User: How can a nanobody grip a surface where a helix, a loop and a strand mix charged side chains with hydrophobic ones and exposed backbone? The target is BolA-like protein 3 from Platyhelminthes, possibly a single domain of it.

Target sequence: MFMPVFGKKPCNIALFARLLATVGETRLTKILAKTFVKARLIEVSDVSGGCGAMYKIRIESEDFGGMSVLSQHRAVKEALKSEIKDMHGLTISTKY

Starting nanobody: EVQLVESGGGLVQAGGSLRLSCVASGITISNHIMAWYRQPPGNERDWVATIGDVYENYADSVKGRFTVSRDNAKNTLYLQMNSLEPEDTATYYCWDHENDIWGQGTLVTVSS

Model: It has to match both shape and polarity. All structures and outcomes here are computed, with binding judged from modelled interfaces and not measured. Numbering runs sequentially along each chain, without an antibody scheme, and substitutions always belong to the binder.

At the start, CDR2 lies against the target's helix around T29 and its strand from R40 to E43. CDR1 and CDR3 also reach that strand, while framework W47 and D60 meet target K38. Each step is compared with the baseline, the best design so far.

User: The first step is I33L/Y55F/Y58G. I33 packs against target L41 and E43. Y55 rests on target T29, A33 and I42 and hydrogen-bonds to the I42 backbone. Y58 has no steady contact. What happens?

Model: This is predicted to be severely damaging, with no reliable binding mode. Phenylalanine lacks tyrosine's hydroxyl, leucine branches differently from isoleucine, and glycine may loosen CDR2. Any of these could contribute.

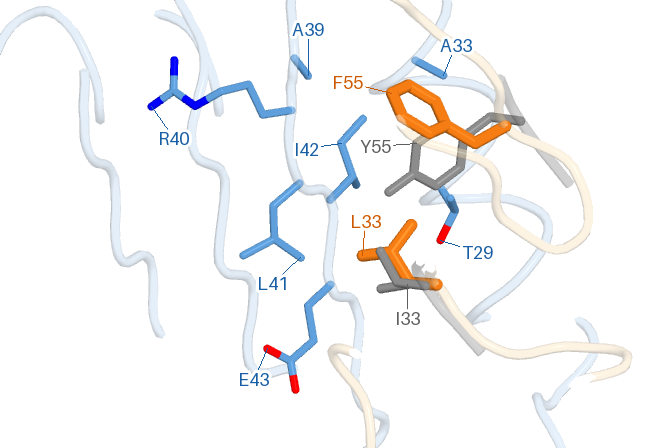
Y55F and I33L near target T29, A33, L41, I42 and E43, with old side chains gray, new ones orange and target residues blue. The close-ups each come from a single predicted structure, whose polar contacts are dashed; the text follows the consensus of the predictions, so the two can differ.

User: What about I33S alone, at that contact with target L41 and E43?

Model: The prediction is that it is damaging. Serine only grazes target L41 and I42, probably because it offers too little nonpolar surface to cover the leucine.

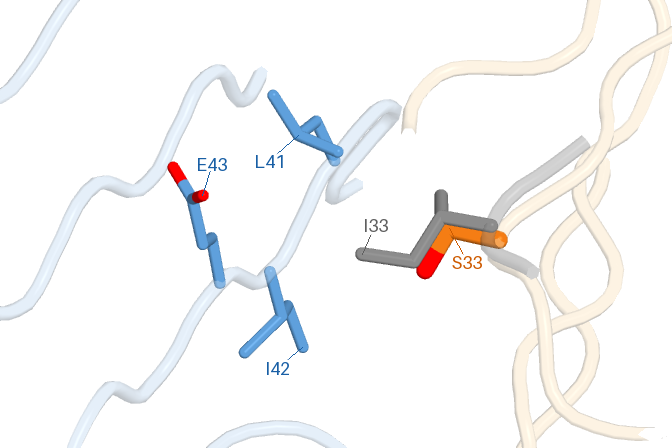
I33S beside target L41, I42 and E43.

User: Next is N31T/E98R. N31 hydrogen-bonds to the backbone of target L19, and E98 has no steady partner.

Model: The pair is predicted to be advantageous and becomes the baseline. T31 just brushes target L19 and L20, and R98 finds no steady partner either. The contacts do not explain the gain, and neither substitution can claim it alone.

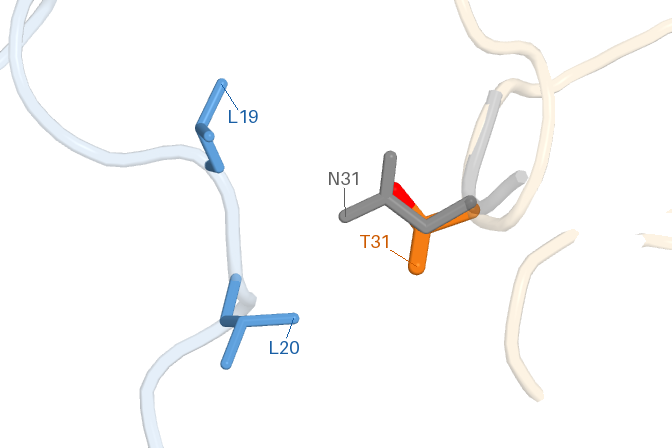
N31T near target L19 and L20.

User: And I33R/Y55F/H97K? I33 and H97 both lie on target L41 and E43, with H97 hydrogen-bonding to E43, while Y55 bonds to the target's I42 backbone.

Model: Together they are predicted to be highly damaging, and the model cannot place the binder confidently. Positive charges might seem to suit target E43, but they may sit poorly against L41. The tyrosine hydroxyl is also gone.

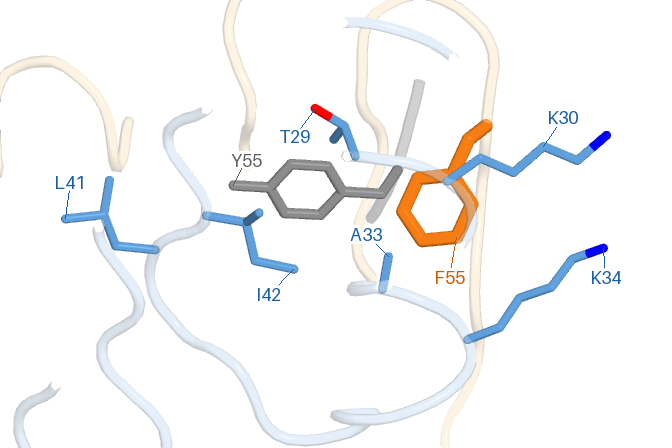
Y55F among target T29, K30, A33 and I42.

User: How does I33R/D53E fare? I33 covers target L41 and E43, and D53 only skims target A21.

Model: It too is predicted to be severely damaging, leaving no dependable pose. Y55 is intact here, so suspicion falls on a long, charged arginine at a hydrophobic contact, although D53E may contribute.

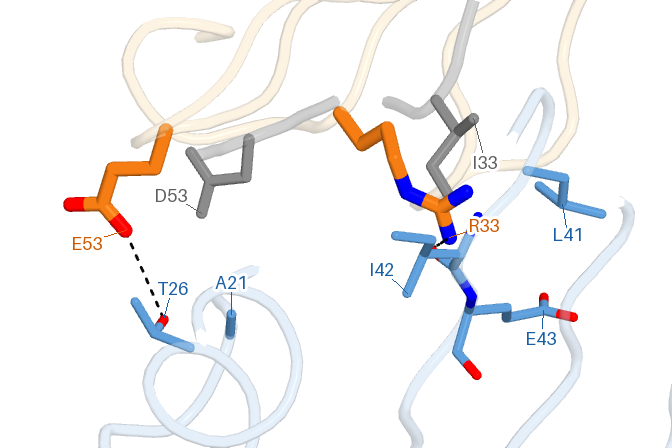
I33R and D53E with target A21, T26, L41 and E43.

User: Then I33R/Y55F, changing the contacts with target L41 and I42 while keeping H97?

Model: Again the pair is predicted to be highly damaging, with no settled placement. H97K is therefore not needed for such a loss. All three I33R variants fare badly, though none isolates it.

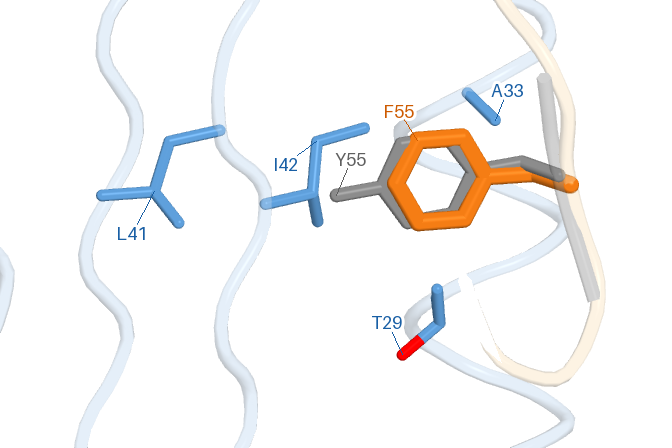
Y55F beside target T29, A33, L41 and I42.

User: What does H97S do alone? The histidine packs on target L41 and E43 and hydrogen-bonds to the latter.

Model: It is predicted to be tolerated, with about the same result, so the baseline stays. Serine keeps only a faint touch on target L41. The bond to E43 seems dispensable, perhaps because water can satisfy that glutamate instead.

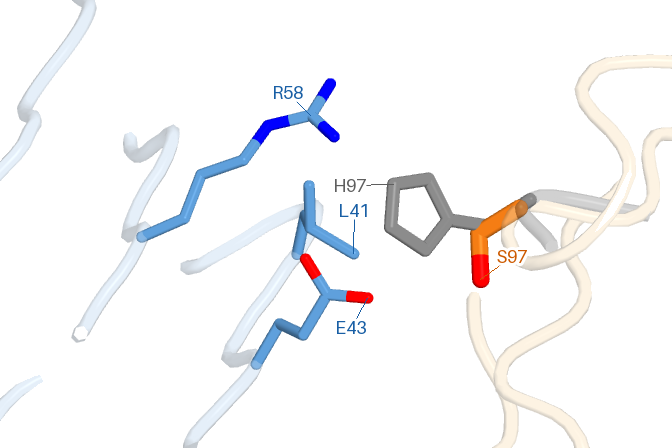
H97S near target L41, E43 and R58.

User: Now I33E/T50N/Y55P. Besides the contacts of I33 with target L41 and Y55 with target I42, this changes T50, which packs against target R40 and hydrogen-bonds to its backbone.

Model: The combination is predicted to be severely damaging, and no credible pose emerges. Glutamate could repel target E43, asparagine alters the fit at R40, and proline removes the aromatic ring while constraining CDR2. Their effects cannot be separated.

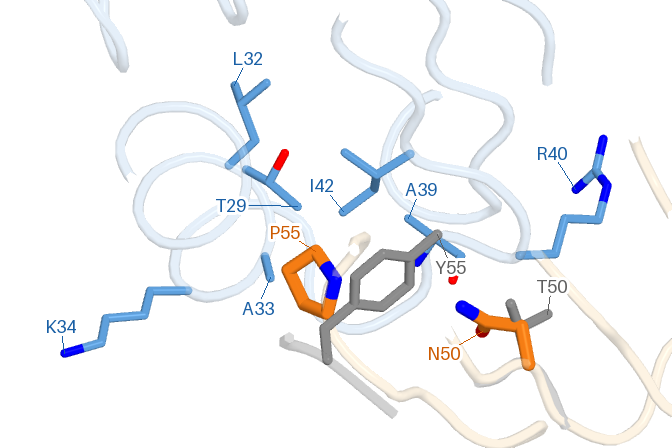
Y55P and T50N overlaid on the baseline pose, near target T29, A33, R40 and I42.

User: What about N57H? The asparagine hydrogen-bonds to the backbone of target A39.

Model: This substitution is predicted to be advantageous and joins the baseline. Histidine keeps that bond, adds one to the backbone of target A33, and packs against target A33, V37 and A39. Its ring probably fills the space where the helix gives way to the loop, while its nitrogens satisfy the exposed backbone.

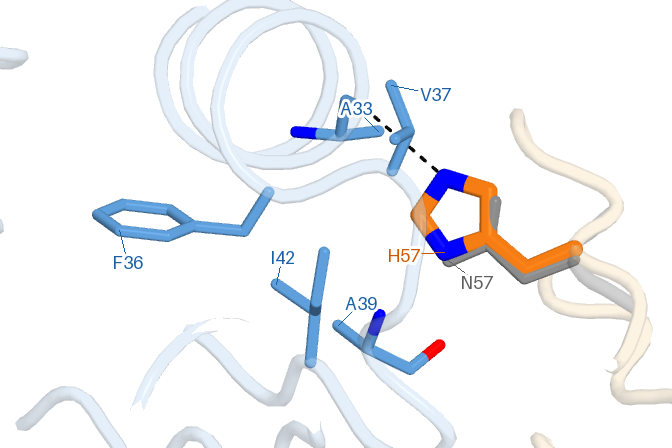
N57H with target A33, F36, V37 and A39.

User: Next is T50Y/V54W. T50 sits against target R40, and V54 against T29 and K30 of the target helix.

Model: These are predicted to be highly damaging, with no trustworthy pose. Both put large aromatic rings where compact side chains fitted, so crowding at either site is plausible.

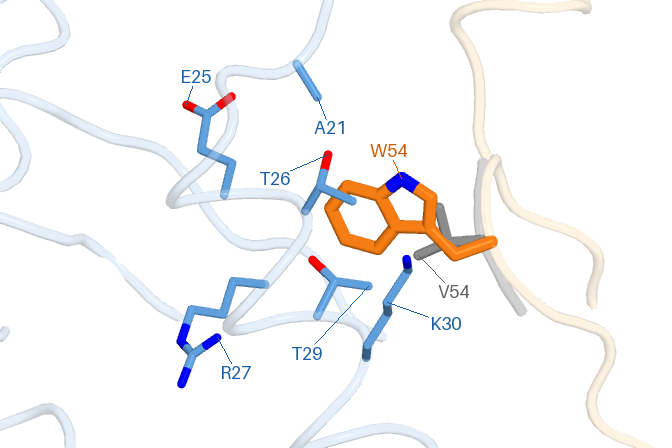
V54W overlaid on the baseline pose, near target T26, T29 and K30.

User: And I33P/V54P, at the contacts with target L41 and E43 and with target T29 and K30?

Model: The pair is predicted to be damaging. Both prolines keep those contacts, and P54 also reaches target T26, but binder D60 loses its salt bridge with target K38. The rigid rings may shift the binder enough to disturb that distant pairing.

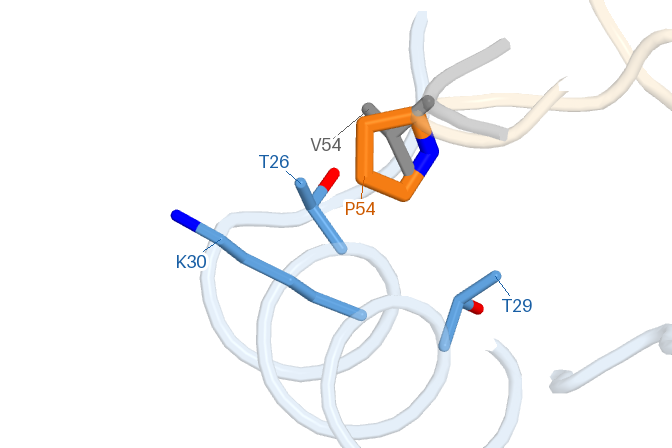
V54P against target T26, T29 and K30.

User: What about H32S/I33T/H97S? H32 has no steady contact, while I33 and H97 share target L41 and E43, with H97 bonding to E43.

Model: This set is predicted to be advantageous, and all three carry forward. T33 packs on target L41, S97 lightly touches L41 and E43, and binder W47 gains contact with target E62. Threonine retains a branched shape and a methyl group that serine lacks, which may preserve the packing. H97S alone was neutral earlier, but the source of the gain remains unresolved.

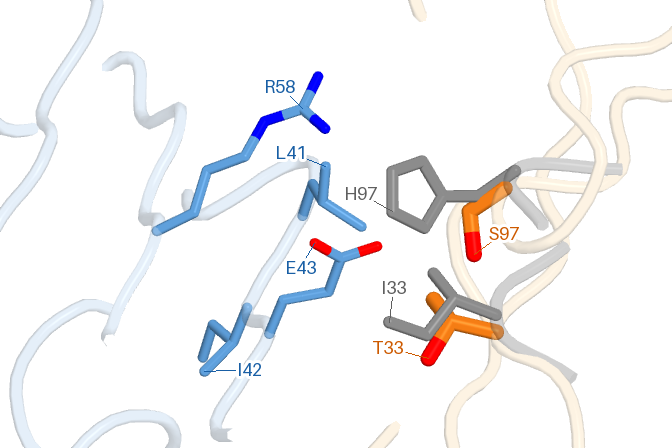
I33T and H97S beside target L41, I42, E43 and R58.

User: Then T50S/D53N/H57S? T50 holds target R40, D53 grazes target T26, and H57 lies on target A33, V37 and A39, with bonds to the A33 and A39 backbone.

Model: The trio is predicted to be damaging. S50 keeps both interactions with target R40, and N53 skims target A21 and T26. S57 retains only the A39 bond. Losing the ring's contacts is the likeliest cause, consistent with the gain from N57H.

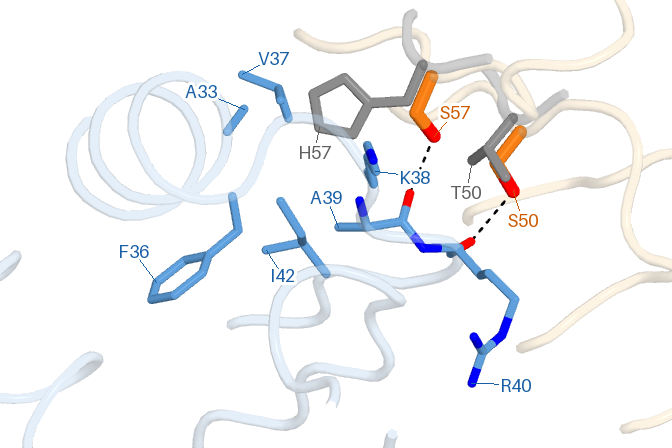
H57S and T50S near target A33, V37, A39 and R40.

User: How about T31N/D53I? T31 and D53 make only glancing contact with target L19 and T26, respectively.

Model: They are predicted to be tolerated, with no real change, and the baseline is kept. N31 regains the bond to the target's L19 backbone and packs on L20, while I53 brushes target A21. These positions appear peripheral, although opposing effects could cancel.

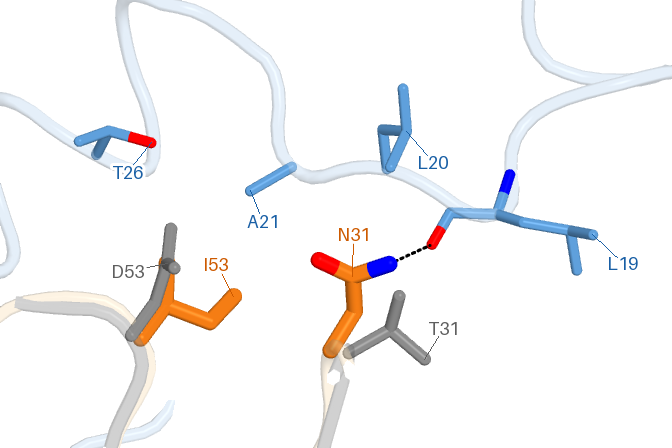
T31N and D53I with target L19, L20, A21 and T26.

User: What happens with T50D/H57V? T50 bonds to the backbone of target R40, and H57 to that of target A33 and A39.

Model: They are predicted to be severely damaging, and the binder has no convincing placement. Valine's side chain cannot hydrogen-bond. Aspartate might seem to suit an arginine, but it could be poorly placed facing backbone carbonyl oxygens.

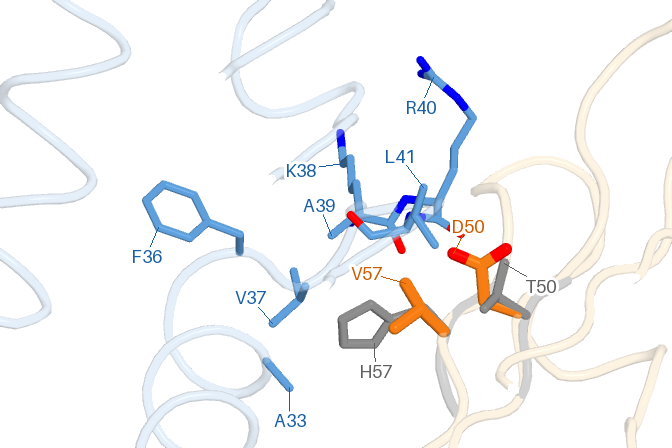
H57V and T50D overlaid on the baseline pose, near target A33, V37, A39 and R40.

User: And V54T/R98D? V54 rests on target T29 and K30, and R98 now just reaches target L19.

Model: This pair is predicted to be highly damaging, with the pose left uncertain. Threonine puts a hydroxyl into a packing contact, and aspartate reverses the charge at 98. Since the earlier gain included removing an acid there, charge may matter, but neither change is isolated.

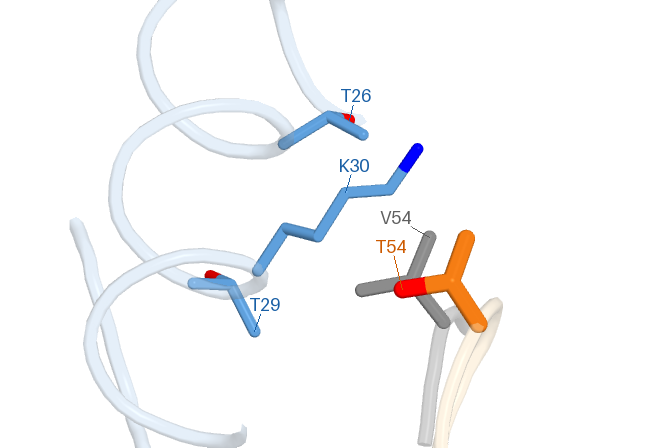
V54T overlaid on the baseline pose, beside target T26, T29 and K30.

User: What about Y55W/R98G? Y55 packs on target T29, A33 and I42 and bonds to the I42 backbone, while R98 grazes target L19.

Model: It is predicted to be severely damaging. The binder adopts a different pose, with W55 against target T35, F36, M67 and A75, and the G98 backbone bonding to target S82. Tryptophan probably cannot reproduce tyrosine's fit, though glycine may also loosen CDR3.

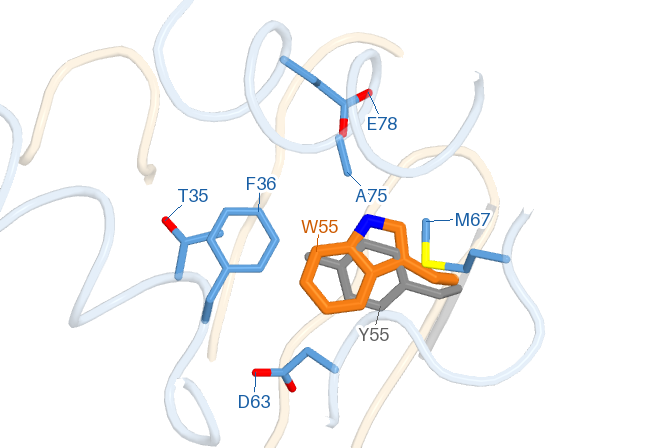
Y55W near target T35, F36, M67 and A75, with the old binder overlaid on the new pose.

User: Which design comes out best, and what does this target want?

Model: The best carries N31T/H32S/I33T/N57H/H97S/E98R. It has a confidently modelled interface and is predicted to be highly advantageous relative to the start.

Final nanobody: EVQLVESGGGLVQAGGSLRLSCVASGITISTSTMAWYRQPPGNERDWVATIGDVYEHYADSVKGRFTVSRDNAKNTLYLQMNSLEPEDTATYYCWDSRNDIWGQGTLVTVSS

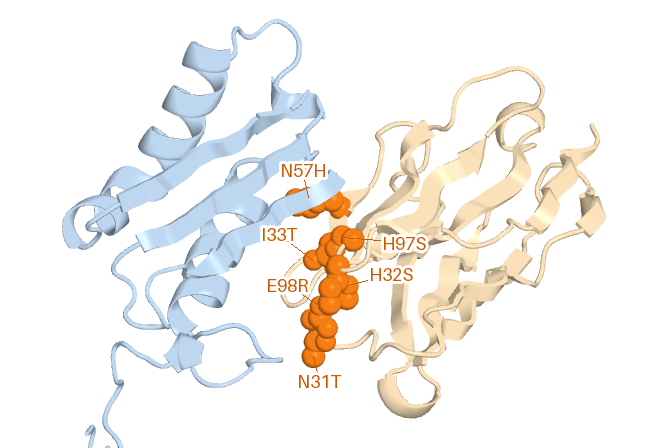
The final complex, with the target pale blue, the binder pale orange and side chains that differ from the start as orange spheres.

The predictions favor a CDR2 that combines close packing with hydrogen bonds to the target's backbone. Binder T50 meets target R40, V54 rests on the helix, Y55 reaches I42, and H57 bridges A33 and A39. That suggests a small hydroxyl-bearing residue at 50, a compact hydrophobe at 54, tyrosine at 55 and a hydrogen-bonding ring at 57, the only position with a gain from a single substitution.

Around this core, the models favor threonine or isoleucine at 33 against target L41, which binder W95 also touches. They retain binder W47 on target K38 to R40 and E62, and the salt bridge from binder D60 to target K38. Positions 31, 53 and 97 appear more permissive.

The predictions argue against serine or a charge at 33, bulky rings at 50 and 54, prolines at the interface, replacing Y55, shrinking H57 and possibly an acid at 98. Most of these cautions come from combined substitutions, so their individual costs remain uncertain.